Q: The target is 3-hydroxyacyl-CoA dehydrogenase from Kocuria.

Target sequence: MSIAIPTPAPRTPAGGYAWRQDRSAAALTGRNESERVGAIARSIGQAAVEILAGTRPASQLARWTDPEVVERFTQRAAMLKLVQEQCPERRNLFEVHRAARIRRVRVCSPAPGCYEASLVVEESSRARAVALRIERVSRQWRVTHLEVG

Starting minibinder: SGDELAYFKEQFDRLANRVKNEPLSPFERSRIISQQLDILTEVYKRREQPAARELFREQARQLLDLLQ

Predicted starting complex, target first:
């Protein structure tokens, strides 16, 4: 059985905005995989920020994330709540995090099947960082490191 | 004991000074903040001591100021 998969036509900006694109980009190893990992990183980073804001249960990371990483992240979320409780006159961290959105995702591959992602999270008056390590385990991607500043 | 709390205070203050005074990338900054949270966790575990409760309150205020 043979299957023909049509290739979509490339799009070029109208008006001669000379975007020099390498049309052999499909030959670049890992581009499609890197884009998939970037989407996973963005989804996990958004979930992590929501967990710190108290709008998402930390248990939702467990399907994708090593148990030790989930436990450490849960402990940190709990500690941030205790910190906020010491100074109730300060801004509520949960209210600030609810406006957060992922602005930028950068992904690199230090080894086969291993990706490191850094995300910039934009909040109302500041930017924060999320650091992820995502590794291929069998046929699944797993988060082996997660840190939010 | 008191020596242990003095150590936690010294380490936290060194990390706070780095956050205030060094040109840190967002990644480097978040890693240092995480280390300060680890210290806060250790101080909190010792909260039966009045000195530890006082130190925790002080460090929590400093961390919130850094997060702004």
């Amino acid at each position: 059985m043979s299957i023909a998969i049509p290739t979509p036509a490339p799009r070029t900006p109208a008006g001669g905005y000379a975007w020099r694109q390498d049309r052999s980009a499909a030959a670049l190893t890992g581009r499609n995989e890197s884009e998939r990992v970037g989407a996973i990183a963005r989804s996990i980073g958004q979930a992590a920020v929501e967990i710190l804001a108290g709008t998402r249960p930390a248990s939702q990371l467990a399907r994708w994330t090593d148990p030790e990483v989930v436990e450490r992240f849960t402990q940190r979320a709990a500690m941030l709540k205790l910190v906020q409780e010491q100074c109730p006159e300060r801004r509520n961290l949960f209210e600030v995090h609810r406006a957060a959105r992922i602005r930028r995702v950068r992904v690199c591959s230090p080894a086969p099947g291993c990706y490191e992602a850094s995300l910039v999270v934009e909040e109302s008056s500041r930017a924060r960082a999320v650091a992820l390590r995502i590794e291929r385990v069998s046929r699944q991607w797993r988060v082996t490191h997660l840190e939010v500043g | 004991s008191g020596d242990e709390l003095a150590y936690f205070k010294e380490q936290f203050d060194r990390l706070a000074n780095r956050v205030k005074n060094e040109p840190l990338s967002p990644f480097e900054r978040s890693r240092i903040i995480s280390q300060q949270l680890d210290i806060l966790t250790e101080v909190y575990k010792r909260r039966e001591q009045p000195a530890a409760r006082e130190l925790f309150r002080e460090q929590a205020r400093q961390l919130l100021d850094l997060l702004q």

A: All structures and outcomes here are computed predictions, with no confirmation by experiment.

Q: What does R31Y/L40M do to the binder in the first round?

A: The modelled interface is about as good as before, so the starting design stays. Both positions lie in the binder's second helix. R31 only grazes the target's E147, whereas tyrosine rests against E147 and H145 and hydrogen-bonds to the histidine. Position 40 trades the target's M79 for V83. Even with extra packing elsewhere, there is no net gain.

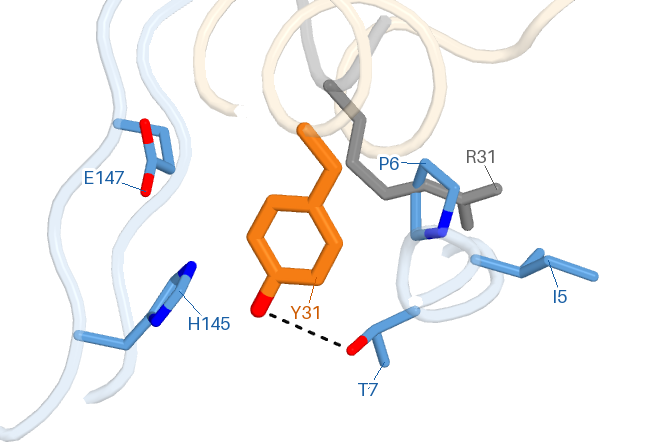
R31Y near the target's H145 and E147, with the old side chain gray, the new one orange and target residues blue. Here and below, any dashes link polar atoms that lie close in one sampled model; a bond that most other predictions lack is treated as absent in the text.

Q: What about Q68S, at the binder's C-terminus?

A: It makes no real difference and is dropped. Glutamine and serine both merely brush the target around R90 and R126, so there seems to be little at stake.

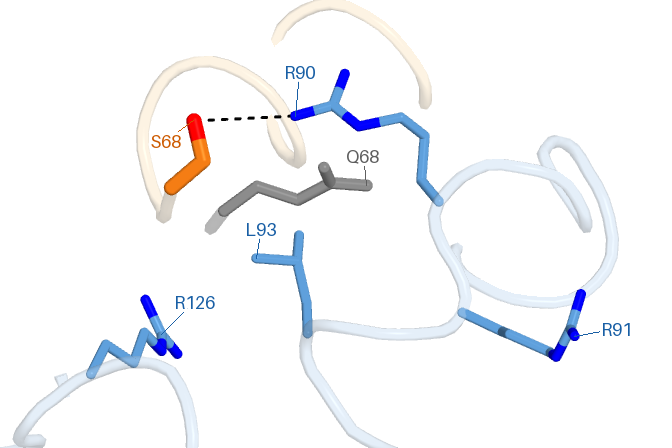
Q68S beside the target's R90, R91, L93 and R126.

Q: And A60M, in the third helix?

A: The modelled interface deteriorates sharply. The binder's A60 sits against the target's V83 and Q86, and with methionine there the binder cannot be placed reliably. A likely reason is that the helix lies close enough to the target to admit a methyl group but not a long side chain.

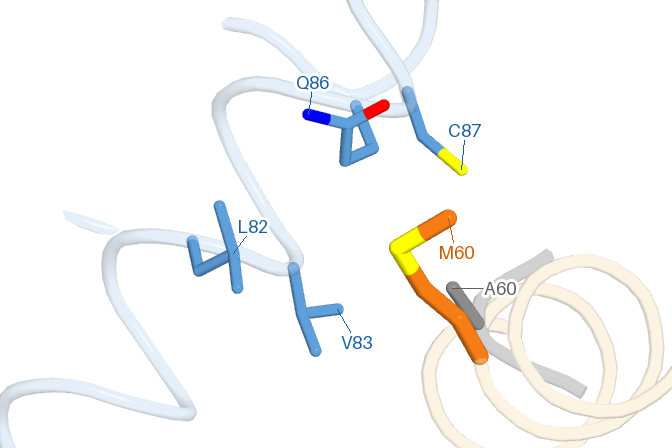
A60M with the target's L82, V83, Q86 and C87.

Q: How does R31Y fare alone?

A: The modelled interface holds level, and the mutation is not kept. The arginine's faint touch on the target's E147 gives way to no lasting contact, which suggests that the tyrosine's hydrogen bond in the first round is not dependable.

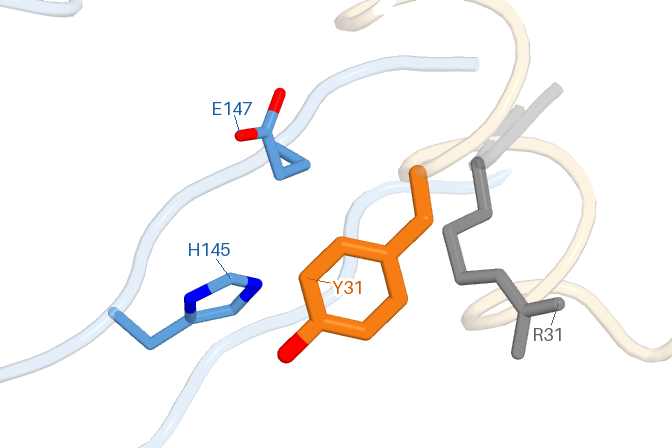
R31Y next to the target's H145 and E147.

Q: And R31N at the same position?

A: Again little changes, and the starting design remains. Asparagine skims the target's E147 much as arginine does. With charged, aromatic and small polar side chains faring alike, this position appears to contribute little.

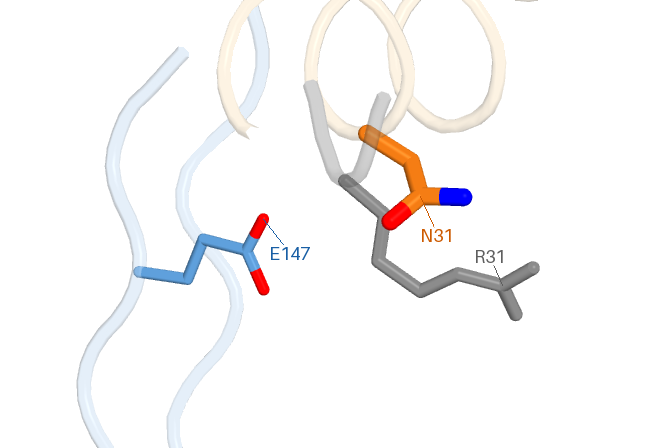
R31N and the target's E147.

Q: What happens with D38A/A60L?

A: There is a large deterioration in the modelled interface, and no trustworthy placement of the binder. D38A removes the second helix's salt bridges to the target's R72 and R76, while A60L adds bulk where alanine meets V83 and Q86. Crowding would agree with A60M, but this round cannot separate it from the loss of charge.

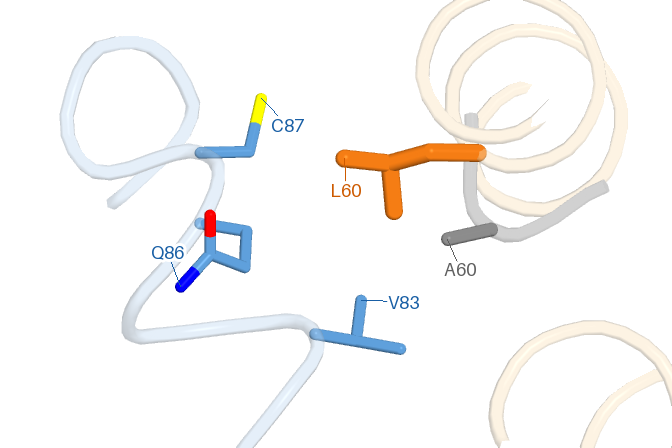
A60L with the target's V83, Q86 and C87.

Q: What does P26I do, near the start of the second helix?

A: The modelled interface improves, making this the best design so far. Proline hardly reaches the target's A129, whereas isoleucine packs against both V120 and A129. The binder's I33 also settles onto the target's G149. A branched hydrophobic side chain probably covers this nonpolar patch of the target's strands better than the compact proline ring.

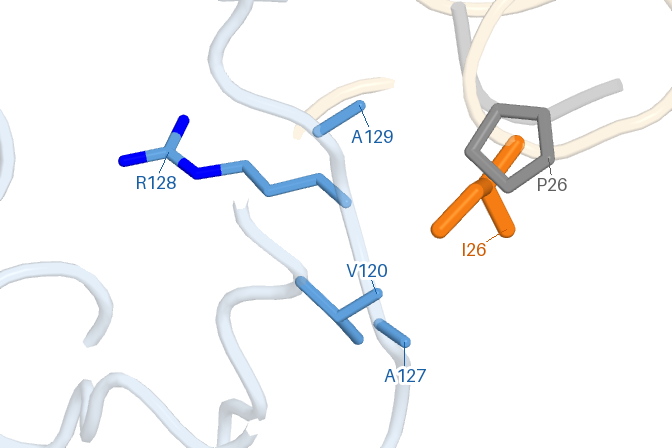
P26I beside the target's V120, A127, R128 and A129.

Q: With I26 carried forward, what about L37R?

A: The modelled interface deteriorates greatly. The binder's L37, midway along the second helix, lies against the target's R76 and L80. Arginine finds a hydrogen bond to the backbone of the target's V148, but gives up L80 and brings a positive charge near R76 and R128. Repulsion and lost packing plausibly outweigh the new bond.

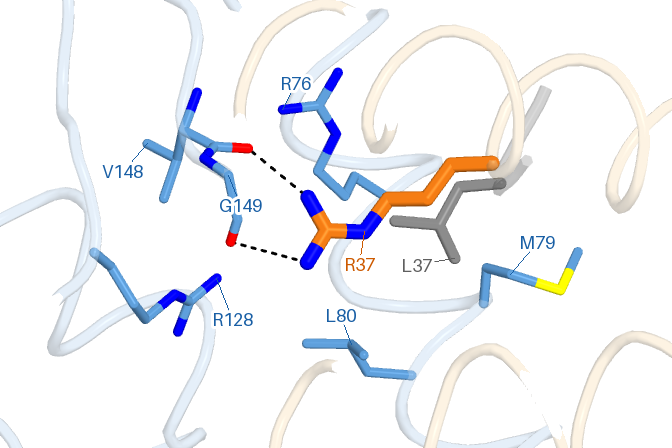
L37R among the target's R76, L80, R128 and V148.

Q: And the opposite charge, L37D?

A: Here too the modelled interface deteriorates steeply, so leucine stays. Aspartate makes only glancing contact with the target's R76 and M79. The binder shifts, its I33 leaves the target's G149, and its S34 loses hydrogen bonds to R76 and E147. Since both charges do badly, the site seems to call for nonpolar packing.

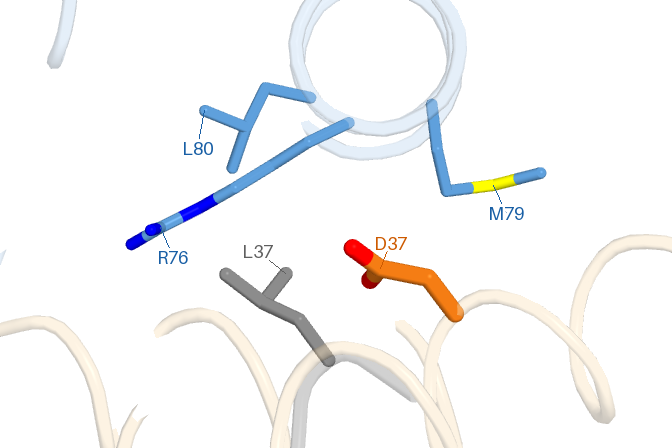
L37D with the target's R76, M79 and L80.

Q: How does P23G/R57K turn out?

A: The pair improves the modelled interface, and both mutations are kept. Their own contacts do not explain why: loop position 23 has no stable contact before or after, and position 57 in the third helix still only brushes the target's Q86. Elsewhere, the binder's I26, F27 and S30 gain packing on the target's R128, V120 and A129, respectively. A more flexible loop might let the second helix settle, but neither mutation can be credited alone.

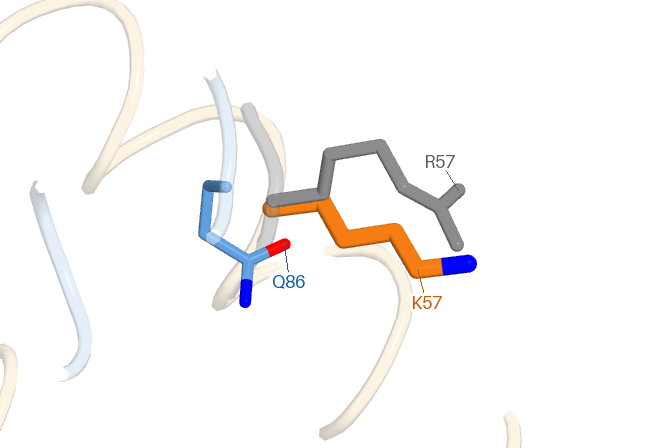
R57K near the target's Q86.

Q: What comes of adding I33M/R61P?

A: The modelled interface deteriorates, and the pair is discarded. Position 33 in the second helix moves from the target's G149 to R126. Position 61 in the third keeps its contact with the target's C87 but loses the hydrogen bond from its backbone to R90. Proline tends to distort helices, though the methionine may share the blame.

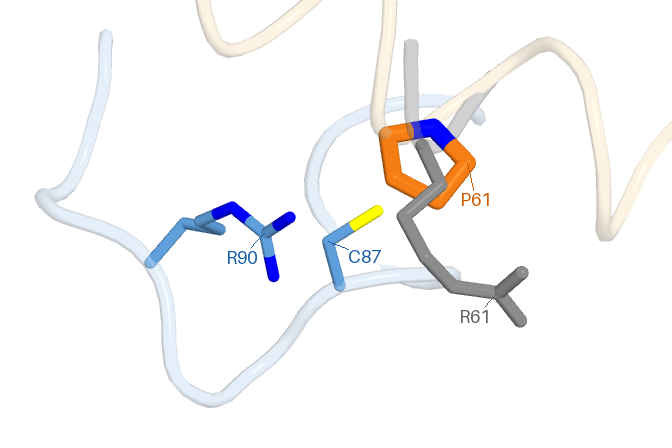
R61P beside the target's C87 and R90.

Q: What about L64E, further along the third helix?

A: This also makes the modelled interface deteriorate. Leucine nestles among the target's V83, C87, R90 and L93. Glutamate keeps the others but loses L93, and forms no salt bridge with R90. A negative charge is probably costly in this partly hydrophobic pocket.

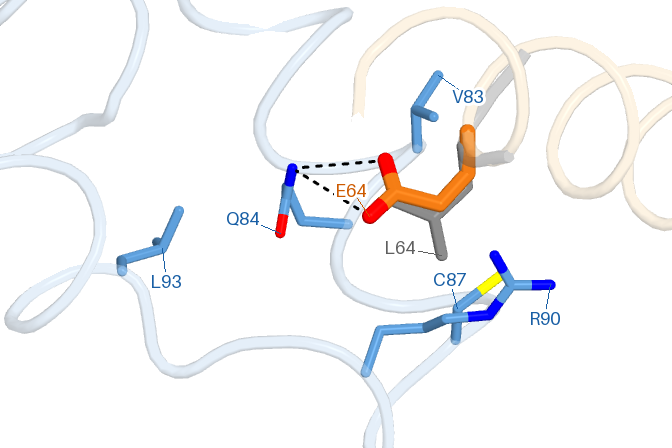
L64E among the target's V83, C87, R90 and L93.

Q: What is the effect of Y44I/F56N?

A: The modelled interface deteriorates severely. The binder's Y44, in the second helix, covers the target's M79 and L82, while its F56, in the third, covers M79 and Q86. Isoleucine retains L82 and asparagine hydrogen-bonds to Q86, but neither reaches M79, and the binder changes position. Losing aromatic cover over that methionine is a plausible cause, although the two mutations are not tested separately.

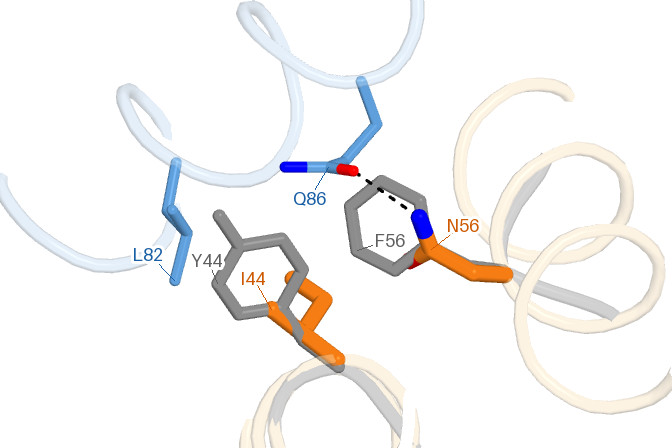
Y44I/F56N with the target's L82 and Q86, the old binder laid onto the new pose.

Q: And R61K?

A: The modelled interface is essentially unchanged, so arginine stays. Lysine preserves the positive charge and the packing against the target's C87. The hydrogen bond from this position's backbone to the target's R90 disappears, apparently at little cost.

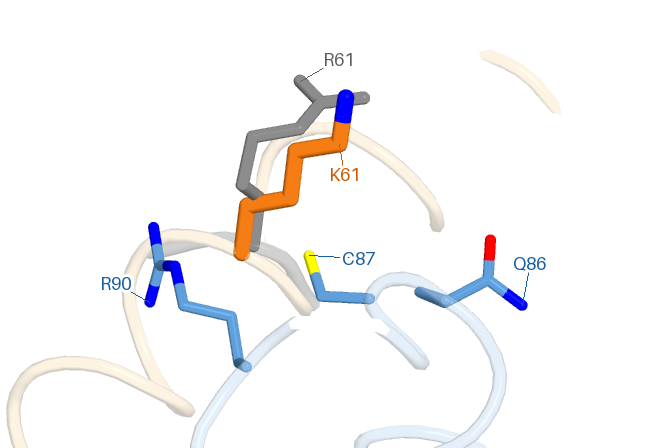
R61K near the target's Q86, C87 and R90.

Q: How does L64H fare?

A: It improves the modelled interface and joins the best design so far. Histidine keeps leucine's contacts with the target's V83, C87, R90 and L93, and adds packing and hydrogen bonds with Q84 and R91, bonding to the latter's backbone. The binder's T41 and K57 also gain contact with the target's M79 and Q86, respectively. Unlike glutamate, the ring seems able to fill the pocket while satisfying its polar rim.

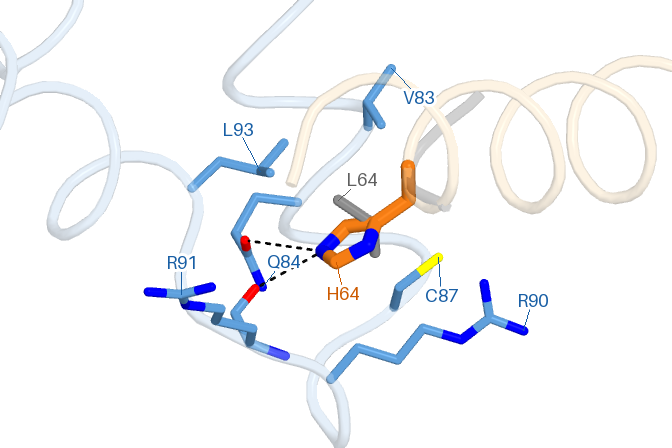
L64H among the target's V83, Q84, C87, R90, R91 and L93.

Q: With H64 in place, what does F27Y do?

A: The modelled interface neither gains nor loses much, and phenylalanine stays. Early in the second helix, F27 lies across the target's strand residues S118, L119, V120 and A129. Tyrosine keeps all but L119, and its hydroxyl adds no hydrogen bond to the target, which may be why it offers no advantage.

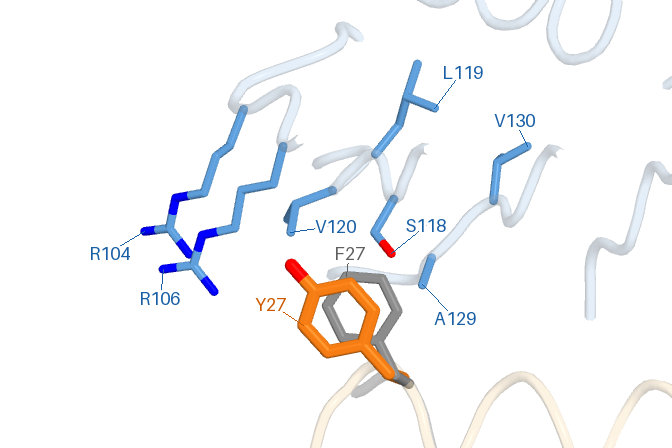
F27Y with the target's S118, L119, V120 and A129.

Q: And F27L/R61K?

A: The result is about even, and neither mutation is carried forward. Of the phenylalanine's partners, leucine keeps only the target's A129, while lysine this time matches the arginine's contacts with C87 and R90. The binder's I26 trades the target's V120 for R128 and A129. The broad reach of the aromatic ring appears dispensable.

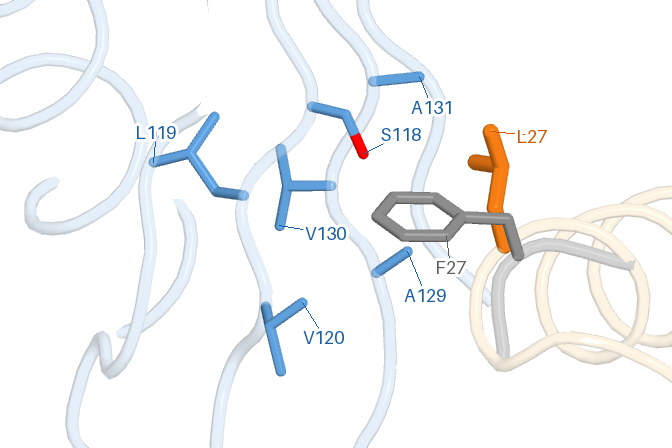
F27L beside the target's S118, L119, V120 and A129.

Q: What happens with I26K/I33S?

A: The modelled interface deteriorates by a wide margin. Lysine holds on to the target's A127 but loses the isoleucine's contact with V120, and serine at 33 leaves G149 without finding another partner. Stripping hydrophobic side chains from this face of the second helix is the likely cause, with each mutation's share unknown.

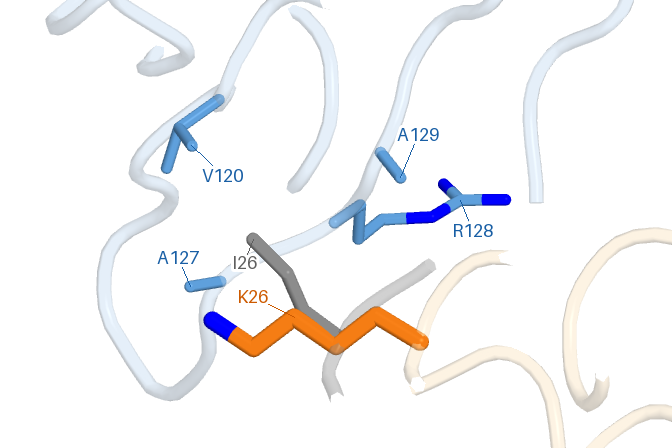
I26K near the target's V120, A127, R128 and A129.

Q: What about T41N?

A: It leaves the modelled interface much as it is, and threonine is retained. Both side chains lean from the second helix onto the target's M79, so either small polar residue seems to serve.

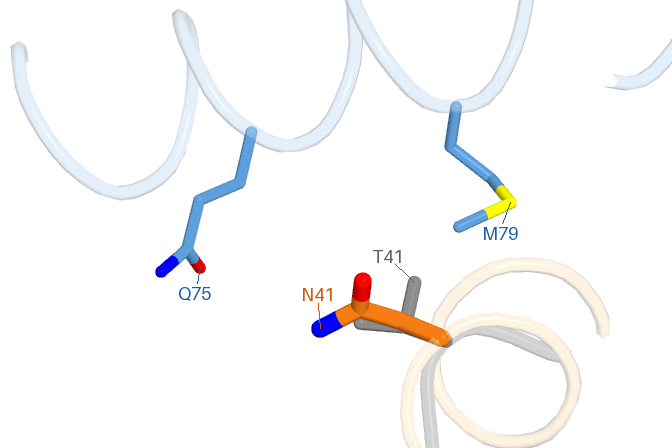
T41N with the target's Q75 and M79.

Q: Which design is best overall?

A: The one carrying P23G/P26I/R57K/L64H. Its modelled interface is greatly improved over the start and is predicted with confidence.

Its sequence is: SGDELAYFKEQFDRLANRVKNEGLSIFERSRIISQQLDILTEVYKRREQPAARELFKEQARQLHDLLQ

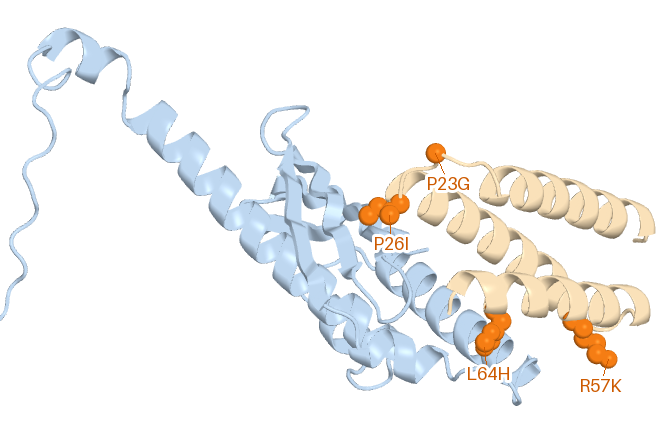
The whole final complex, with the target pale blue, the binder pale orange and side chains that differ from the start as orange spheres.

Q: What does this target want from a binder?

A: The predictions favor a hydrophobic face on the binder's second helix: isoleucine at 26 on the target's strands near V120, leucine at 37 against R76 and L80, and probably isoleucine at 33 on G149. Alongside, the binder's S34 hydrogen-bonds to the target's R76 and E147, and its D38 pairs with R72 and R76, though neither is tested alone.

On the target's stretch from M79 to L93, they favor keeping the binder's aromatic pair Y44 and F56 over M79, a side chain as small as alanine at 60, and histidine at 64 to combine packing with hydrogen bonds. Binder positions 27, 31, 41 and 68 tolerate the substitutions tried, and 61 accepts lysine.

For better predicted binding, avoid either charge at 37, bulk at 60 and glutamate at 64. On the less certain evidence of paired mutations, also avoid polar replacements at 26 and 33, proline at 61, and removing both aromatic rings at 44 and 56.